# Nanobody variants against a Rho termination factor N-terminal domain-containing protein

Target, the Rho termination factor N-terminal domain-containing protein of *Marinilactibacillus psychrotolerans*: MEDKQYVAVEYFRDMEDENTEYDFGTIYPREGVDVPEERIQSLLTGKNRRNKKMIMEIKRLDPKLSKEEELEALKVDELKELAEQKEVEYDSKTTKPQLIKALLEAKE

Starting nanobody (the binder, numbered sequentially): QVQLVESGGGLVQPRGSLRLSCAASGFTIIGRFMSWYRQAPGKEREMVSTIAPSDGRTNYSDSVKGRFTISRDNAKNTVYLHMNSLKPEDTAVYYCNAYGYFSAPWGQGTQVTVSS

The predicted pose of the binder on its target:
Amino acid sequence: MEDKQYVAVEYFRDMEDENTEYDFGTIYPREGVDVPEERIQSLLTGKNRRNKKMIMEIKRLDPKLSKEEELEALKVDELKELAEQKEVEYDSKTTKPQLIKALLEAKE
Amino acid sequence: QVQLVESGGGLVQPRGSLRLSCAASGFTIIGRFMSWYRQAPGKEREMVSTIAPSDGRTNYSDSVKGRFTISRDNAKNTVYLHMNSLKPEDTAVYYCNAYGYFSAPWGQGTQVTVSS
Repeated sequence: MEDKQYVAVEYFRDMEDENTEYDFGTIYPREGVDVPEERIQSLLTGKNRRNKKMIMEIKRLDPKLSKEEELEALKVDELKELAEQKEVEYDSKTTKPQLIKALLEAKE
Repeated sequence: QVQLVESGGGLVQPRGSLRLSCAASGFTIIGRFMSWYRQAPGKEREMVSTIAPSDGRTNYSDSVKGRFTISRDNAKNTVYLHMNSLKPEDTAVYYCNAYGYFSAPWGQGTQVTVSS
């Protein structure tokens, strides 16, 4: 049972799956294929022939998540972009927990 | 409530152009891959185009490369599909999607009809 979702972030052919082509933005793996965990880790970490990360894990959007959990899934630069949209103040010293707290307290 | 609303479809003649819009509400598109899909009568829904969260990188199915352009406006929480050189084969209902949903709420879509 797959409980994680990945997306290709580079073009590659998967020699371990019949040279299936994956281009940027394509869900990895293709429908109906089980991929060994070692292969997944190789593609995630860049420990492969190309010395590059080829896929990344997609954080799931779950409507049941709290607003705090949703914000925790964002990167700091993404939280800063959201803060700018909502006119929430921050500076170069503001930490991720501080950004999240400020965003949670912002008027909707 | 999480919602994606597609608009901008219509009836257009061959080689015509349309711009589709996808407005998201209930969540931010910041940090998410966004994509367009389409479904023609009697066919399965197929991916048309995808755009990265932040760096503007895009991908297109072979059938639309060079004719369609995906773009995003995070400030408006909206994704666009500019369609040029339209063909009758592009006739379909077009849907947008946000990555991370494995049971994504599909909207009603927007109908694009290219006359033959």

All structures and binding effects described here were computed, not measured.

## Binder contacts around target Phe24, Ile27 and Glu78

The first variant changed binder isoleucine 30 to valine and tyrosine 99 to phenylalanine, and the modelled interface deteriorated. In the starting design, Ile30 lay against target Glu78, Glu81 and Leu82, while Tyr99 rested on target Val7, Ile27 and Ile58 and hydrogen-bonded to the backbone of target Gly25. The variant could not be placed reliably, and either the shorter side chain or the missing hydroxyl may have been responsible.

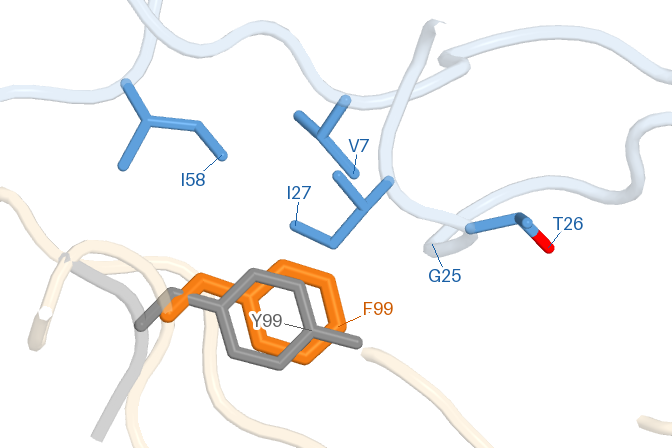
Binder tyrosine 99 to phenylalanine near target Val7, Gly25, Ile27 and Ile58, with the old side chain gray, the new one orange and target residues blue. Only one of the repeated predictions is pictured each time, with dashes for its possible hydrogen bonds; the text counts only contacts that most of the models share.

Changing binder arginine 57 to serine, in CDR2, was predicted to weaken binding. Arg57 had leaned on target Phe24, and without it the binding position was uncertain. Serine was probably too short to cover the aromatic ring.

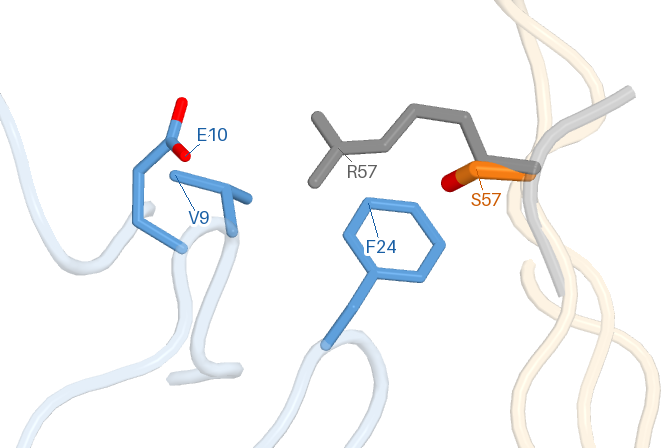
Binder arginine 57 to serine, overlaid on the earlier pose near target Val9, Glu10 and Phe24.

With binder arginine 57 to valine and tyrosine 99 to phenylalanine, the modelled interface deteriorated. No dependable arrangement emerged. Valine lacks arginine's reach toward target Phe24, and phenylalanine cannot hydrogen-bond to target Gly25 as tyrosine did, so both edits were plausible causes.

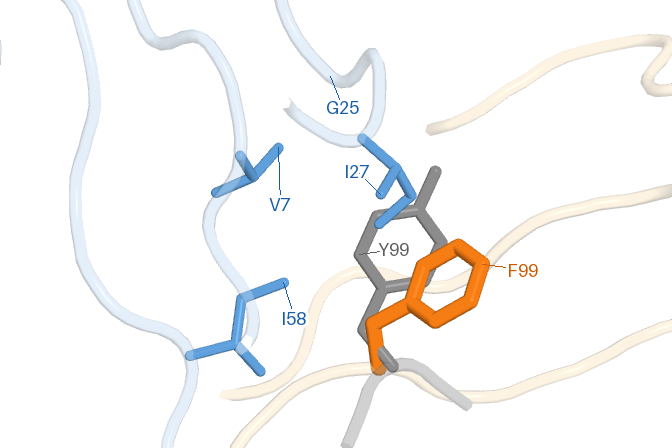
Binder tyrosine 99 to phenylalanine, overlaid on the earlier pose near target Val7, Gly25, Ile27 and Ile58.

Binder alanine 52 to glutamate, paired with tyrosine 101 to asparagine, was predicted to weaken binding. Ala52 had sat against target Phe24, and Tyr101 against target Leu61 and Pro63. A larger, charged group may have fitted poorly beside the phenyl ring, but the uncertain model could not separate the edits.

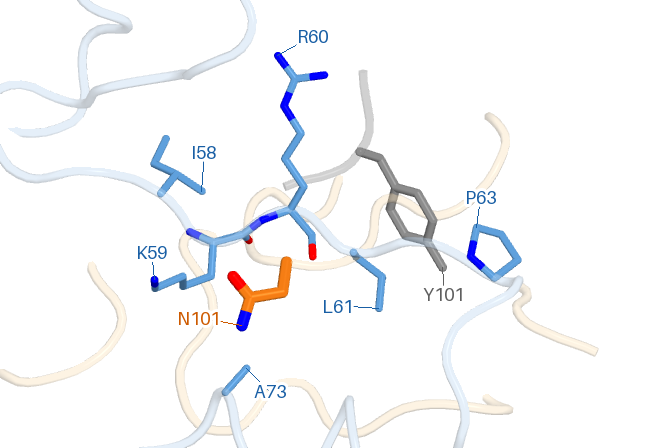
Binder tyrosine 101 to asparagine, overlaid on the earlier pose near target Leu61 and Pro63.

After binder isoleucine 30 to proline and arginine 57 to threonine, the modelled interface deteriorated sharply. The variant had no trustworthy placement. Proline may have distorted CDR1 beside the target's Glu78–Leu82 helix, while threonine offered less reach toward target Phe24. The starting sequence remained the best design so far.

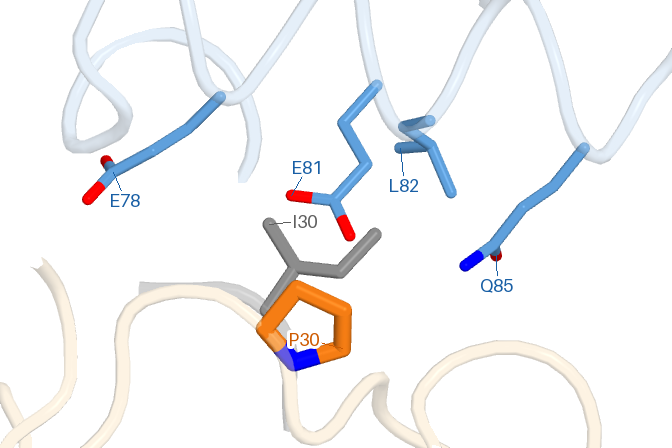
Binder isoleucine 30 to proline, overlaid on the earlier pose near target Glu78, Glu81, Leu82 and Gln85.

## The CDR2 edge and CDR3 beside target Leu61

Binder aspartate 55 to serine and serine 103 to proline were together predicted to strengthen binding. Neither position touched the target consistently, before or after. Elsewhere, binder Ser54 and Asn59 gained hydrogen bonds to target Glu78 and Asp23, respectively, while binder Phe27 lost contact with target Leu61 and binder Tyr99 with target Ile58. Removing a negative charge near an acidic target, or stiffening CDR3, may have helped indirectly. Both edits were carried forward.

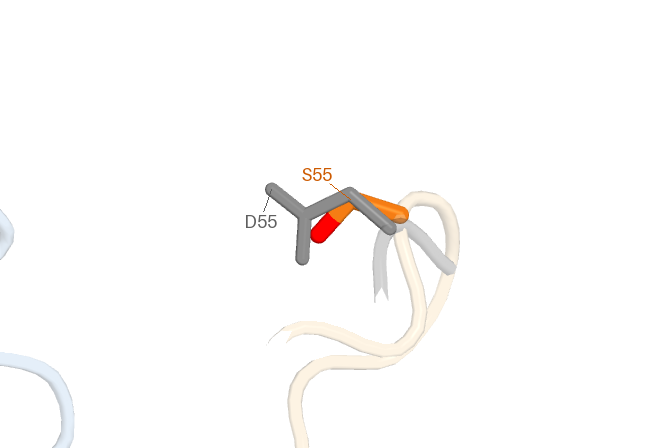
Binder aspartate 55 to serine, with no target residue close enough to be drawn.

The next variant combined binder isoleucine 30 to valine with glycine 100 to leucine, and its modelled interface deteriorated greatly. Ile30 had contacted the target helix, and the Gly100 backbone had hydrogen-bonded to target Gln5 and the target Leu61 backbone. Such a close approach may leave no room for leucine, although no reliable structure was available to show this and valine may also have contributed.

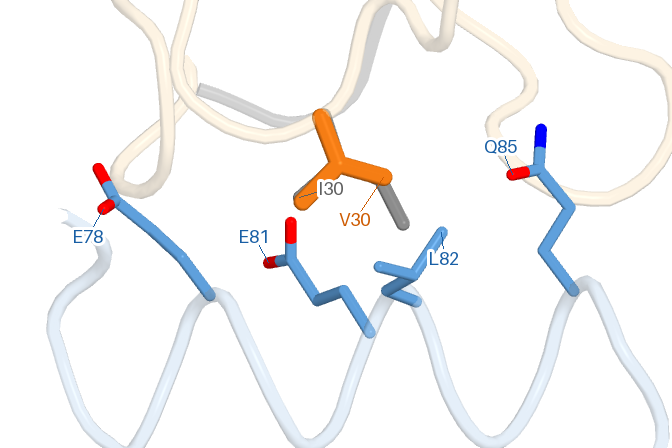
Binder isoleucine 30 to valine near target Glu78, Glu81, Leu82 and Gln85.

Changing binder threonine 50 to asparagine and phenylalanine 102 to threonine was predicted to weaken binding. Thr50 had rested on target Gly25, which asparagine only grazed. Phe102 had lain against target Gln5 and Arg60, whereas threonine hydrogen-bonded to target Arg60 and, backbone to backbone, to target Leu61. Binder Tyr99 and Pro103 gained packing, but the hydrogen bonds to target Glu78 and Asp23 disappeared. The new contacts apparently did not repay the losses.

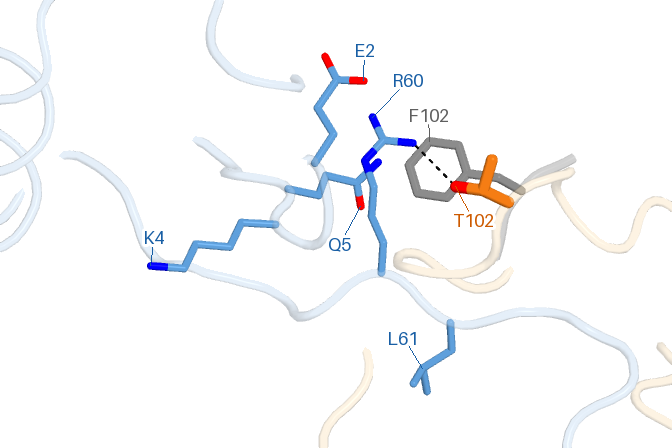
Binder phenylalanine 102 to threonine near target Gln5, Arg60 and Leu61.

When binder tyrosine 101 to asparagine was made alone, the modelled interface improved. Asparagine kept the contact with target Leu61 and gave up target Pro63. Binder Phe27 and Tyr99 regained target Leu61 and Ile58, respectively, and binder Arg32 formed a hydrogen bond to the target Lys59 backbone. The smaller residue probably let its neighbours settle closer, and it was retained. This also cast suspicion on Glu52 in the earlier pairing, although the background differed.

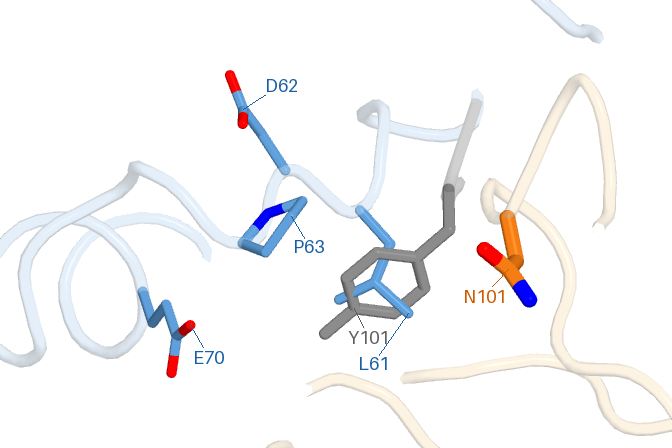
Binder tyrosine 101 to asparagine near target Leu61, Asp62, Pro63 and Glu70.

Binder alanine 52 to proline with phenylalanine 102 to tyrosine was predicted to weaken binding substantially. Ala52 had adjoined target Phe24, and Phe102 had by now nestled among target Asp3, Lys4, Gln5 and Arg60. The variant's position was unresolved, leaving a strained CDR2 and a poorly accommodated hydroxyl as possible explanations.

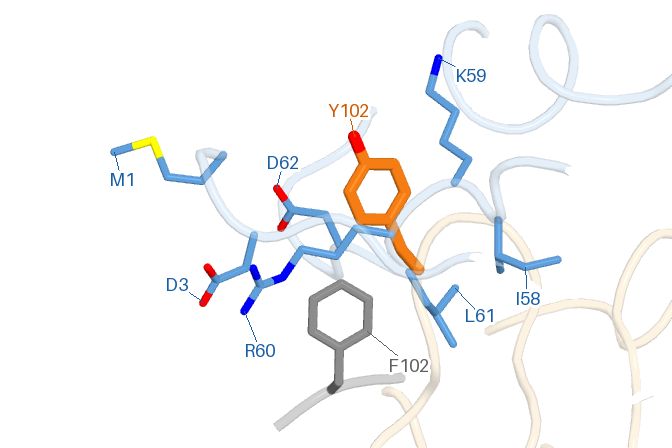
Binder phenylalanine 102 to tyrosine, overlaid on the earlier pose near target Asp3, Arg60 and Leu61.

## CDR1, CDR2 and the target's loops and helices

The modelled interface deteriorated markedly with binder phenylalanine 27 to valine and arginine 57 to glycine. Valine still reached target Leu61, but glycine scarcely met target Phe24. Binder Phe33 also lost contact with target Gly25, and binder Gly100 lost its hydrogen bond to target Gln5. Uncovering Phe24 was a plausible cause, consistent with the other replacements of Arg57, though valine's share was unknown.

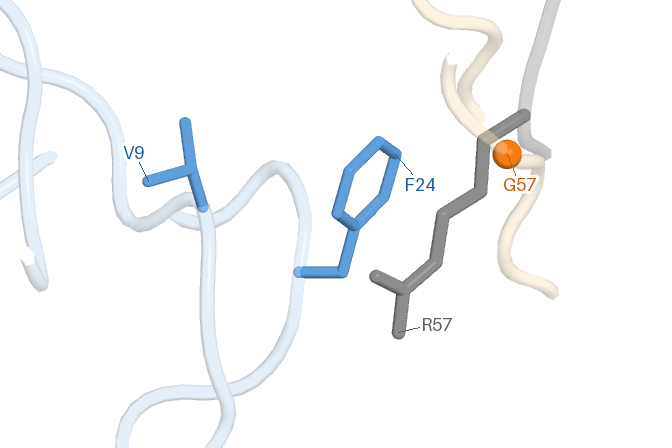
Binder arginine 57 to glycine near target Val9 and Phe24.

Binder serine 54 to aspartate, together with asparagine 101 to tyrosine, was predicted to weaken binding. Ser54 had only brushed target Glu78, and aspartate made no lasting contact, perhaps because like charges repel. The restored Tyr101 recovered target Pro63, but binder Phe102 lost its packing against target Arg60. The result agreed with the earlier preference for Asn101.

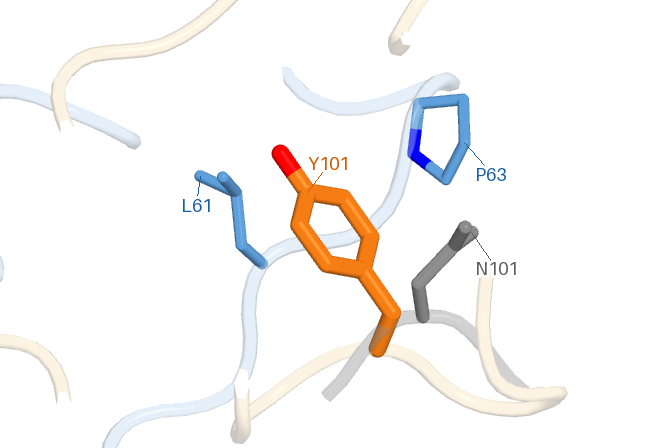
Binder asparagine 101 to tyrosine near target Leu61 and Pro63.

With binder glycine 31 to leucine and serine 54 to isoleucine, the modelled interface improved greatly. Both original residues had been at the margin of contact. Leu31 now lay against target Glu70, while Ile54 covered target Glu78, Glu81 and Leu82 and made a backbone hydrogen bond to target Gln85. Binder Thr28 gained hydrogen bonds to target Glu70, and binder Ala75 reached target Glu108. In exchange, binder Ile30 left target Glu78 and Glu81, and binder Asn74 lost its hydrogen bond to the latter.

Although these helices are acidic, their leucine and the carbon stems of their glutamates offer nonpolar surface, which the larger side chains probably exploited. This variant became the best design so far.

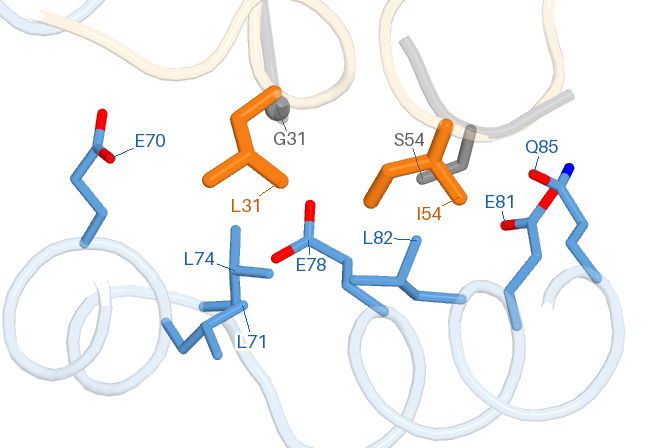
Binder serine 54 to isoleucine and glycine 31 to leucine near target Glu70, Glu78, Glu81 and Leu82, with the old binder overlaid on the new pose.

Changing binder arginine 32 to asparagine and phenylalanine 102 to tyrosine was predicted to weaken binding considerably. Arg32 had contacted target Leu61 and hydrogen-bonded to the target Lys59 backbone, a span that asparagine may be too short to cover. As with the earlier Tyr102 variant, no convincing placement was found, so the hydroxyl also remained suspect.

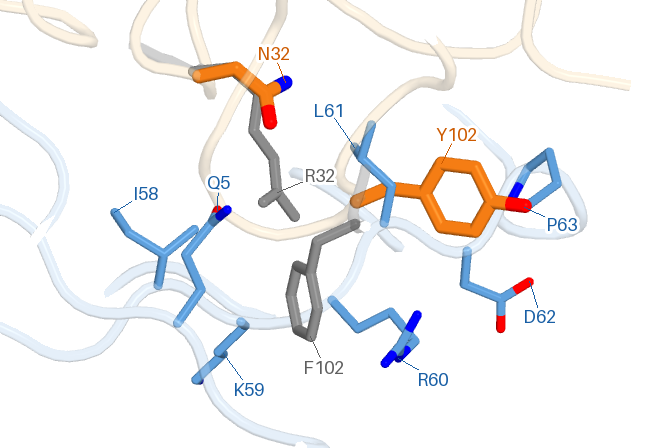
Binder phenylalanine 102 to tyrosine and arginine 32 to asparagine, overlaid on the earlier pose near target Lys59, Arg60 and Leu61.

Following binder isoleucine 30 to threonine and leucine 31 to methionine, the modelled interface deteriorated severely. The original residues had rested on target Leu82 and Glu70, respectively. Threonine's polarity or methionine's flexibility may have loosened that fit, but the model was too uncertain to tell.

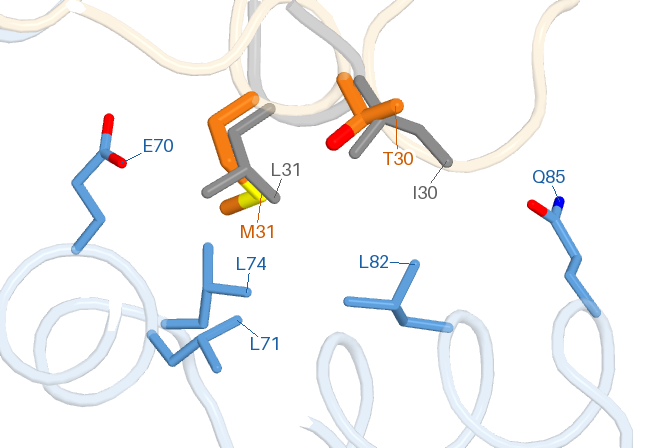
Binder leucine 31 to methionine and isoleucine 30 to threonine, overlaid on the earlier pose near target Glu70 and Leu82.

## Target Lys59, Arg60 and the neighbouring strands and helix

Binder arginine 32 to lysine plus tyrosine 99 to phenylalanine was predicted to weaken binding greatly, and the variant could not be positioned with confidence. Though conservative, the edits altered groups likely to supply the hydrogen bonds to the target Lys59 and Gly25 backbones. Every Phe99 variant had fared worse, but each carried another edit.

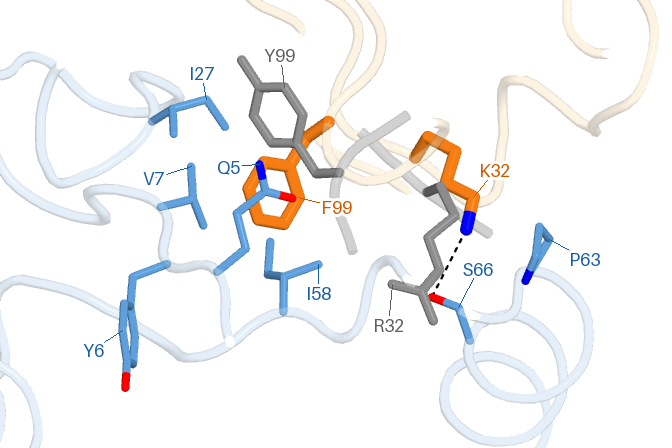
Binder tyrosine 99 to phenylalanine and arginine 32 to lysine near target Val7, Ile27, Ile58 and Pro63.

The single edit of binder phenylalanine 102 to glycine made the modelled interface deteriorate sharply. Packing against target Asp3, Lys4, Gln5 and Arg60, and a backbone hydrogen bond to the last, gave way to a faint touch on Arg60. Binder Phe33 also lost contact with target Ile58. The ring therefore appeared to anchor CDR3.

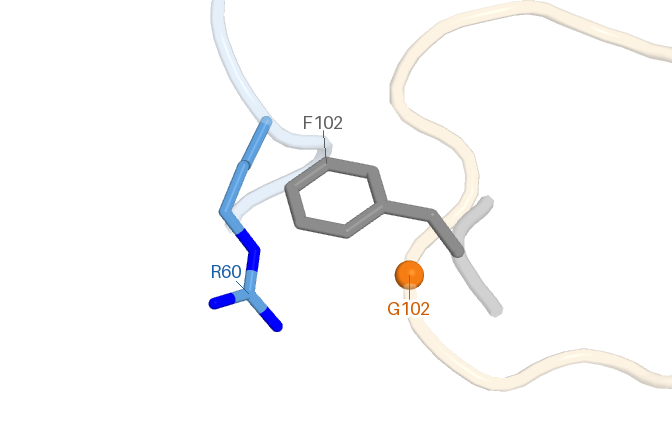
Binder phenylalanine 102 to glycine beside target Arg60, with the old binder overlaid on the new pose.

Binder serine 35 to threonine with phenylalanine 102 to methionine was predicted to weaken binding markedly, with no dependable structure. Ser35 had just skimmed target Gly25, where an added methyl group might crowd the fit. Methionine may also have been a poor substitute for the flat ring beside target Arg60.

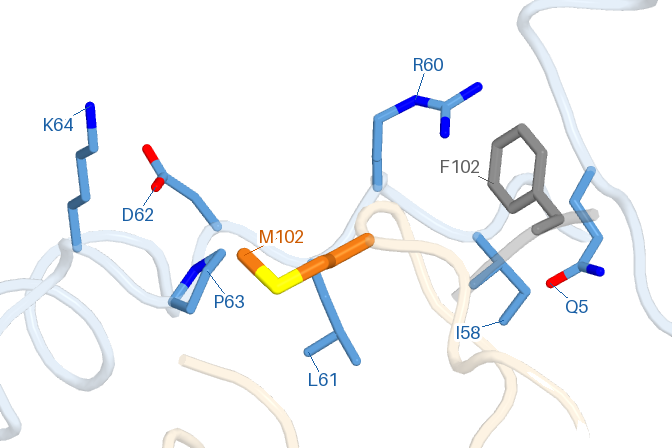
Binder phenylalanine 102 to methionine, overlaid on the earlier pose near target Gln5, Arg60 and Leu61.

When binder isoleucine 54 was changed to glycine, the modelled interface deteriorated greatly. The packing on target Glu78, Glu81 and Leu82 and the hydrogen bond to target Gln85 dwindled to marginal contact. Because binder Leu31 was still present, this indicated that position 54 mattered in its own right.

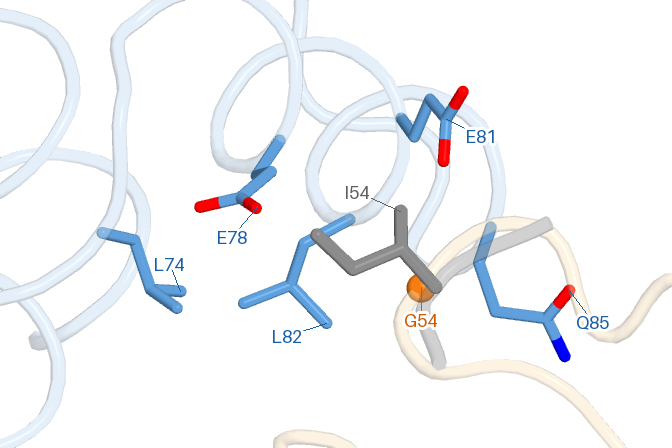
Binder isoleucine 54 to glycine near target Glu78, Glu81, Leu82 and Gln85.

## The complex and the target's preferences

The best design overall carried binder glycine 31 to leucine, serine 54 to isoleucine, aspartate 55 to serine, tyrosine 101 to asparagine and serine 103 to proline. It was predicted to bind much more strongly than the starting design, with a confidently modelled interface.

Final nanobody: QVQLVESGGGLVQPRGSLRLSCAASGFTIILRFMSWYRQAPGKEREMVSTIAPISGRTNYSDSVKGRFTISRDNAKNTVYLHMNSLKPEDTAVYYCNAYGNFPAPWGQGTQVTVSS

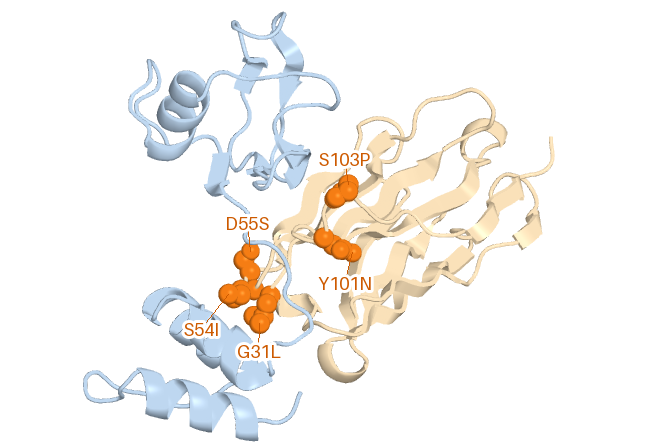
The final complex, with the target pale blue, the binder pale orange and side chains that differ from the start shown as orange spheres.

The predictions favored branched nonpolar side chains against the target helices, above all binder Ile54, with Ile30 and Leu31 alongside. They also favored a phenyl ring at binder position 102 beside target Arg60, a long arginine at 57 over target Phe24, and asparagine over tyrosine at 101 beside target Leu61. Shortening binder residue 54, 57 or 102 was unfavorable even as a single edit.

Evidence from paired edits was less direct. It favored keeping binder Arg32, Tyr99 and Gly100 for their hydrogen bonds to the target backbone, a small Ala52 beside target Phe24, and Ser55 with Pro103 at the periphery. It argued against acidic residues in CDR2, proline at binder position 30 or 52, bulk at 100, and even an added hydroxyl at 102.